Nanobody substitutions against an MmcQ/YjbR family DNA-binding protein

The starting design was a nanobody modelled against an MmcQ/YjbR family DNA-binding protein from Chromobacteriaceae. All structures and outcomes here were predicted by a model and, however plausible, have not been checked by experiment.

Target sequence: MPLPAALFDEMLDHARALPGAEFDVKWGGTRVVSIGGKMFLVCGEAGISYKVADDDFLALSGLPGVRPAPYLARARWVQVVSLEALAPDDIRRGIERSRQLVLSKLPKAQRQAWS

Starting nanobody: EVQLQASGGGLVQAGGSLRLSCAASGSISSDDIVAWYRQSPGKERELVAKSAFGELTYADSVKGRFTISNDAAKNTVDLQMNSLKPEDTAVYYCNADLVKMTGGLLEVEEVWGQGTQVTVSS

Predicted complex (target, then binder):
């Protein structure tokens, strides 16, 4: 079951409201949210992708409706393709954690601007 | 640091074929997104073909006639153009969105090549 179209807009609105969020459209139509120039959310036609903790990657990737993000798995990204295991609030929290993970690896000056 | 160079344009009669090449100064991987655009005089630049996320997308006007492909040996992304029509006359540009990983983090760098003229005579 594909994700509802409205869900993509809801998650993008959520991510864009987070401190330091930078919205862009890349790849001829794919919506991306970054902090400090580094991505933490990708909304493509196939699903919603975000970074997860190293320790969580295998467990989350194994959930129904979640997979290693194509092309981004080396950076420990997952892609949600259905709501079988994760509810919308789970995805919102995942996006928030993704932003925190990315922020924590930015240079100190950038981290201080949005902590 | 990655630069793109488009080549292979020229003059061809209607019904003919051309192969455009987009050469990159650095490696292009399956994780990168590459597209061909074209622009006719007095019109906006339009997407012709895109290779993204394992999927190929074509403008309706070129479906079945144009094919985008990767040539790993030459480090190019090519556009094979068959059954050319006068309406295909334009400057063709290649574009890439390069996914870069630094310290476990991802960013996208957009790069454009210089255009190559394609002219299709009736």
């Amino acid at each position: 079951m594909p994700l509802p179209a409205a869900l993509f807009d809801e998650m993008l609105d959520h991510a864009r409201a987070l401190p330091g969020a930078e919205f862009d459209v890349k790849w001829g139509g794919t919506r991306v949210v970054s902090i400090g120039g580094k991505m933490f959310l990708v909304c493509g036609e196939a699903g919603i992708s975000y970074k997860v903790a190293d320790d969580d990657f295998l467990a989350l990737s194994g959930l129904p409706g979640v997979r290693p993000a194509p092309y981004l798995a080396r950076a420990r990204w997952v892609q949600v393709v259905s709501l079988e295991a994760l509810a919308p609030d789970d995805i919102r929290r995942g996006i928030e954690r993704s932003r925190q993970l990315v922020l924590s690896k930015l240079p100190k000056a950038q981290r201080q601007a949005w902590s | 640091e990655v630069q793109l160079q488009a080549s292979g344009g020229g003059l061809v009669q209607a019904g003919g074929s051309l192969r455009l090449s987009c050469a990159a100064s650095g490696s292009i991987s399956s994780d990168d997104i590459v597209a061909w655009y074209r622009q006719s005089p007095g019109k906006e630049r339009e997407l012709v073909a895109k290779s993204a996320f394992g999927e190929l997308t074509y403008a309706d006007s070129v479906k079945g006639r144009f094919t985008i492909s990767n040539d790993a040996a030459k480090n190019t992304v090519d556009l094979q153009m068959n059954s050319l029509k006068p309406e295909d006359t334009a400057v063709y540009y290649c574009n890439a969105d390069l996914v870069k990983m630094t310290g476990g983090l991802l960013e996208v760098e957009e790069v454009w090549g210089q255009g190559t003229q394609v002219t299709v005579s009736s």

Residues are numbered sequentially along each chain, with no antibody scheme. Nanobody I33 (CDR1), K50 and F53 (CDR2) and D97 (CDR3) gathered around W27 in a target loop, while nanobody D31 met target Y71 and R74. Further along CDR3, residues 104 to 108 lay against the target strands carrying K26, K38, M39 and K51, with nanobody L105 also reaching the helix at target V102 and K105. Each mutant was compared with the template, meaning the best design up to that point.

L106A, in CDR3, made the nanobody more likely to bind, by the model, and became the template. The leucine had packed against target M39, L72, A75 and W77. Alanine gave that up but kept the backbone hydrogen bond to M39. Nanobody V99 and M101 now reached target L72, although D31 lost its salt bridge to target R74. The smaller side chain may have let the loop settle differently.

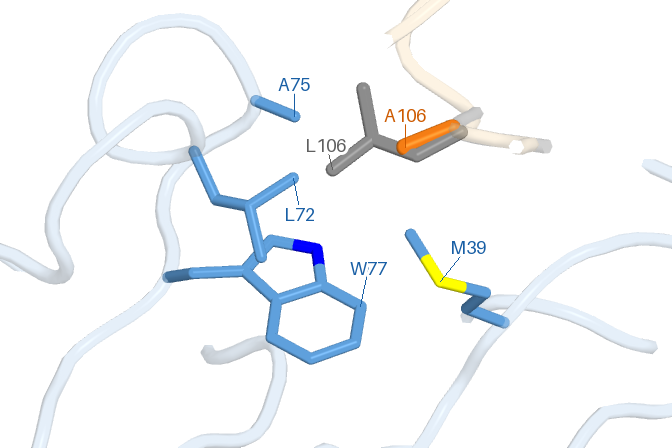
L106A near target M39, L72, A75 and W77, with the old side chain gray, the new one orange and target residues blue. The close-ups each come from a single predicted structure, whose polar contacts are dashed; the text counts only contacts that most of the models share.

D31L/V108A lowered the predicted likelihood of binding, and the model could not place the nanobody with confidence. D31 had only grazed target Y71, whereas V108 had packed against target K26, W27 and M39. Trimming that valine seemed the likelier cause, though neither change was tested alone.

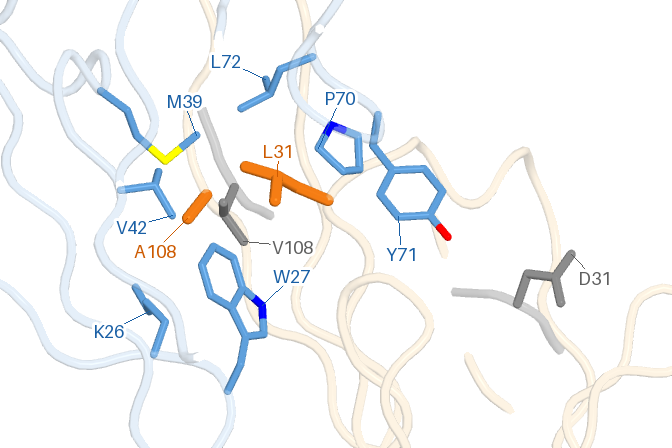
V108A and D31L, with target K26, W27, M39 and Y71.

D97S/E107P was far less likely to bind in the model and gave no dependable pose. D97 had packed on target W27 and hydrogen-bonded to its backbone, and E107 had formed a salt bridge with target K38. Both acidic groups went at once, and proline also restricts the backbone, so either change could have been responsible.

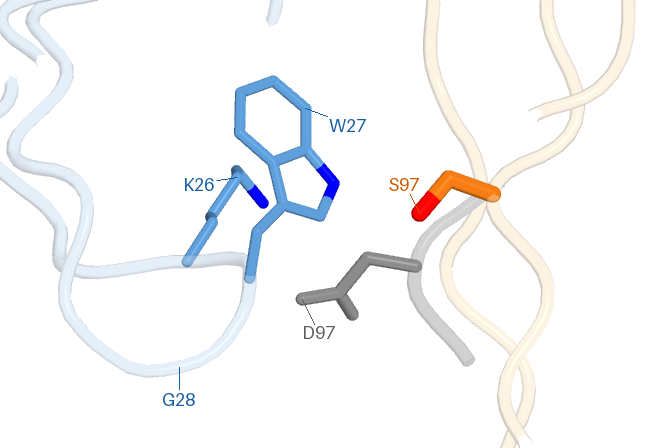
D97S beside target K26, W27 and G28.

With V34I/F53Y, predicted binding became much less likely and the placement uncertain. Nanobody V34 had made no consistent target contact, but F53 had nestled among target W27, T30, P70 and Y71. An added hydroxyl may have fitted poorly there, or the larger isoleucine may have disturbed the nanobody itself.

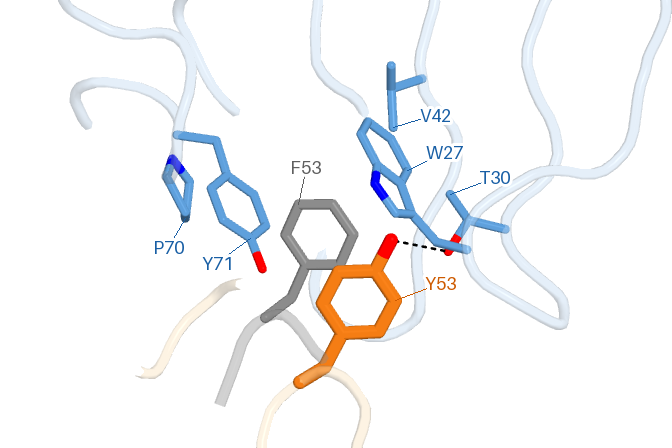
F53Y among target W27, T30, V42, P70 and Y71.

L105M/A106Y was also judged far less likely to bind, with no reliable complex. Nanobody L105 had rested on target V102 and the lysines K38 and K105, whose long stems offer a greasy surface. Methionine is more flexible than leucine, and tyrosine put a large ring where shrinking the side chain had helped, possibly crowding the backbone bond to target M39.

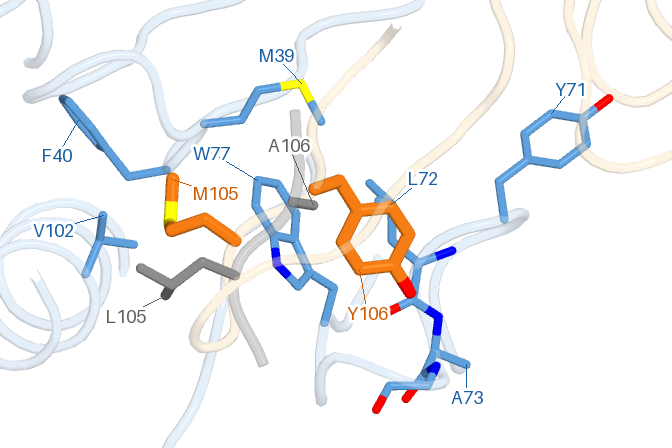
A106Y and L105M laid onto the earlier design's pose, near target M39, L72, W77 and V102.

For F53I/L105M, the modelled chance of binding fell steeply and the pose was unresolved. The pair removed the aromatic ring between target W27 and Y71 and again altered the contact with the target helix. Both new residues were hydrophobic, which suggested that shape mattered at one or both sites.

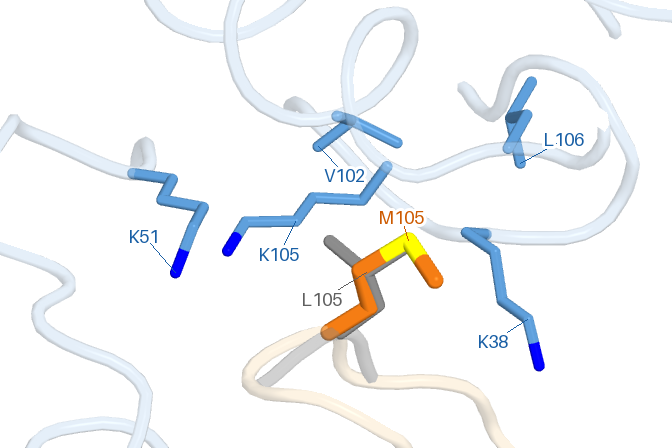
L105M with target K38, K51, V102, K105 and L106.

K50R/L105A left the nanobody much less likely to bind, according to the model, which found no convincing placement. Nanobody K50 had lain against target W27 and G28. Arginine preserved its charge, whereas alanine removed most of the side chain that had reached target V102, arguably the greater loss.

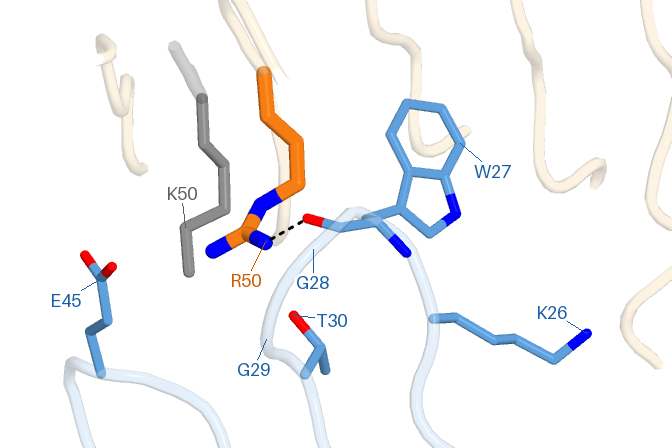
K50R beside target W27, G28, T30 and E45.

The model rated D31Y/L105K far less likely to bind and did not settle on a pose. Tyrosine added bulk at a marginal contact with target Y71. Lysine brought a positive charge to a spot flanked by target K38 and K105, where repulsion was plausible but could not be separated from the other substitution.

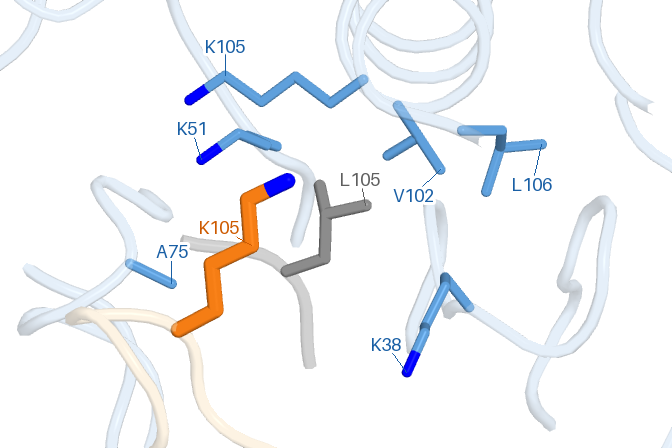
L105K laid onto the earlier design's pose, near target K38, K51, V102 and K105.

D97I alone made predicted binding far less likely and left no trustworthy pose. Isoleucine is branched close to the backbone and has no polar group to replace the aspartate's hydrogen bond to the target W27 backbone. This CDR3 position evidently needed more than hydrophobic bulk.

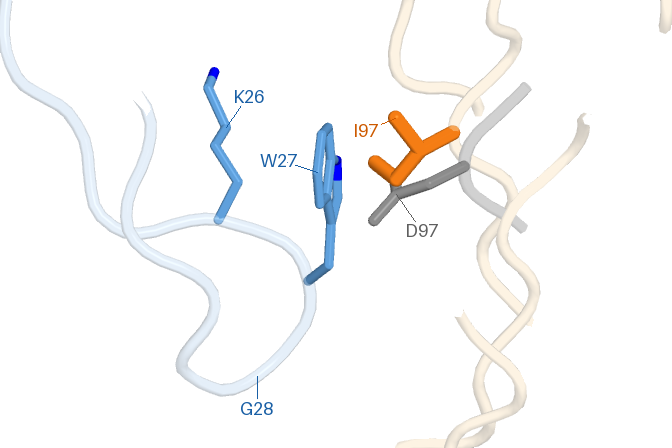
D97I beside target K26, W27 and G28.

K50R/D97E was about as likely to bind as the template, by the model, and was not carried forward. Arginine lay against target W27 and G28 as lysine had, glutamate kept the aspartate's hydrogen bonds and packing at W27, and nanobody D31 moved closer to target Y71. Tolerance of arginine here pointed toward L105A as the problem in K50R/L105A.

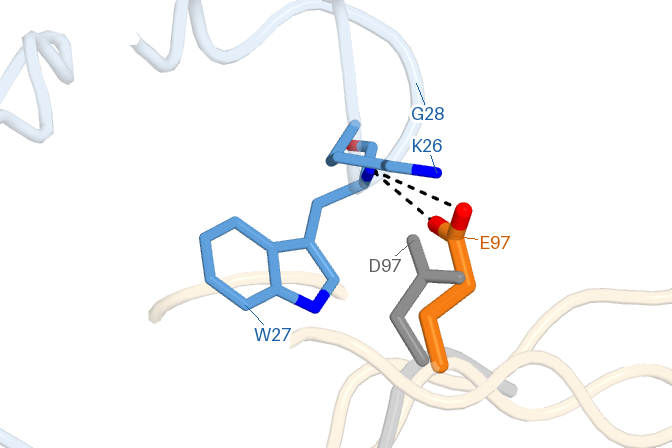
D97E beside target K26, W27 and G28.

D97W/G104S reduced the modelled likelihood of binding. Serine kept the glycine's backbone hydrogen bond to target K51. Tryptophan packed on target K26 and W27 but lost the hydrogen bonds to W27, and nanobody K50, V99 and M101 lost contacts with target G28, W27 and L72, respectively, though D31 gained packing on Y71. The broad ring may have held a pose that isoleucine could not, without making up for the acidic group.

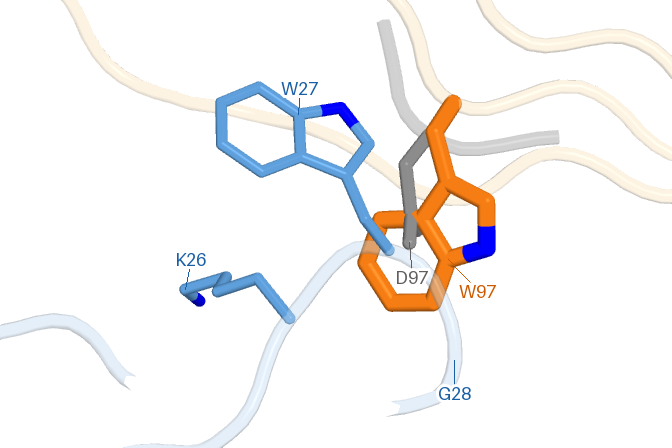
D97W beside target K26, W27 and G28.

M101I/E110S was predicted to be more likely to bind and became the template. Isoleucine retained the methionine's packing on target R74 and A75 but not on L72. Serine formed a hydrogen bond with target K26, which the glutamate had only brushed. That bond or the less flexible isoleucine could have helped, but their shares were not resolved.

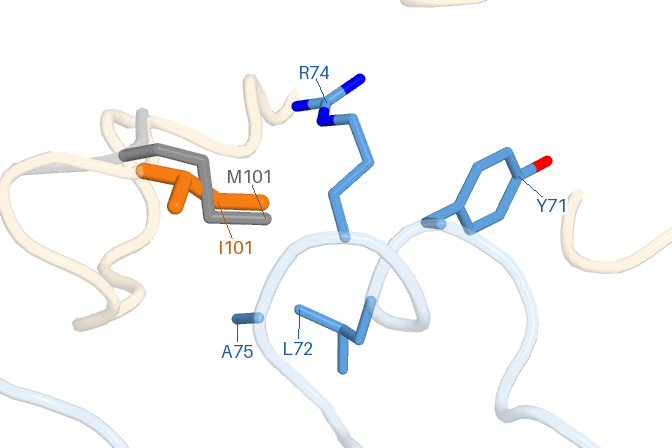
M101I near target Y71, L72, R74 and A75.

D31G/I33M raised the computed likelihood of binding and was adopted as the template. Neither CDR1 residue had held a consistent target contact in the preceding template. Now G31 made a backbone hydrogen bond to target W27 and M33 packed against it, while nanobody K50 lost its packing on target G28 and D97 lost one bond to W27. Glycine's backbone freedom and methionine's reach probably suited a closer approach to the tryptophan.

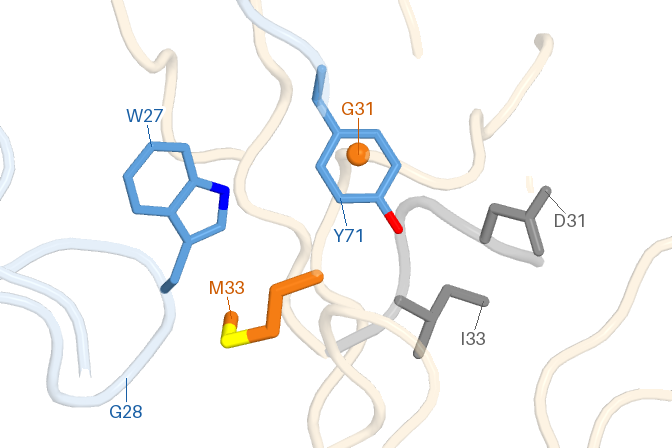
I33M and D31G near target W27, G28 and Y71.

G31D/L105F was much less likely to bind, by the model. The restored aspartate lay against target Y71 and gave up the bond to W27. Phenylalanine kept the leucine's partners and added target L106, and nanobody A106 gained contact with target W77. The extra packing did not rescue the pair, and the lost bond may not have explained the whole drop, since earlier templates had tolerated D31.

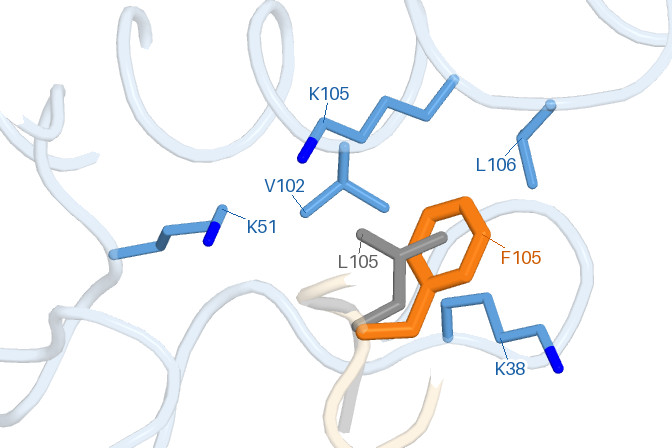
L105F with target K38, K51, V102, K105 and L106.

V108W cut the predicted likelihood of binding sharply. Valine had fitted against target K26, W27 and M39. Tryptophan kept K26 and M39 and reached target D24, but lost W27, and the bond from nanobody G31 to W27 disappeared too. The ring was probably too large for the space and disturbed the arrangement around W27.

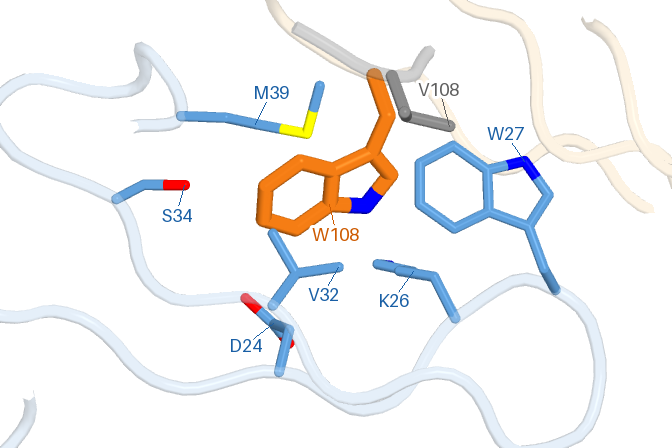
V108W among target D24, K26, W27 and M39.

S30G/V99L came out more likely to bind in the model and became the template. In CDR1, glycine loosened the serine's contact with target Y71. In CDR3, valine had touched only target W27, whereas the longer leucine reached W27, Y71 and L72. Bridging the two target loops was a plausible source of the gain, although it was not tested separately.

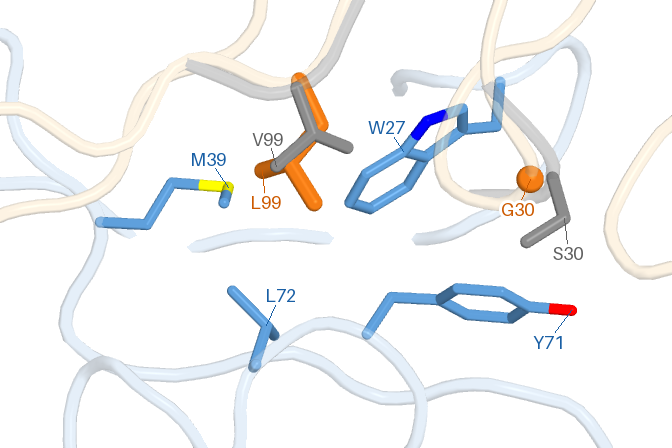
V99L and S30G near target W27, M39, Y71 and L72.

That mutant was the best design overall, carrying S30G/D31G/I33M/V99L/M101I/L106A/E110S. It was predicted to be far more likely to bind than the starting design, and its interface was modelled with confidence, although the bond from S110 to target K26 was not among its contacts.

Final nanobody: EVQLQASGGGLVQAGGSLRLSCAASGSISGGDMVAWYRQSPGKERELVAKSAFGELTYADSVKGRFTISNDAAKNTVDLQMNSLKPEDTAVYYCNADLLKITGGLAEVESVWGQGTQVTVSS

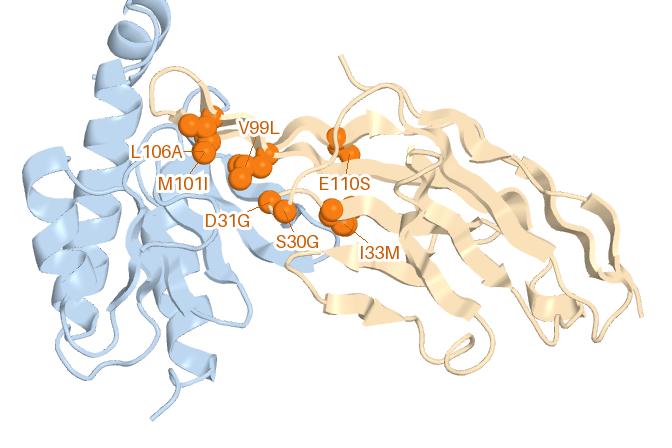
The whole final complex, with the target pale blue, the nanobody pale orange and side chains that differ from the start as orange spheres.

The predictions favored a binder that enclosed target W27, with hydrophobic side chains from nanobody M33, F53, L99 and V108 and hydrogen bonds from G31, K50 and an acidic residue at 97. Nanobody L99 and I101 covered the target loop from Y71 to A75. Along the target strands, the favored arrangement had backbone bonds from nanobody G104 and a small residue at 106, a salt bridge from E107 to target K38, and leucine at 105 reaching the helix.

The clearest things to avoid, each shown by a single substitution, were isoleucine at nanobody position 97 and tryptophan at 108, and alanine was preferred to leucine at 106. Every mutant that replaced nanobody F53, L105 or E107 was also far less likely to bind in the model, but each carried a second change, so the case for keeping those residues was less direct.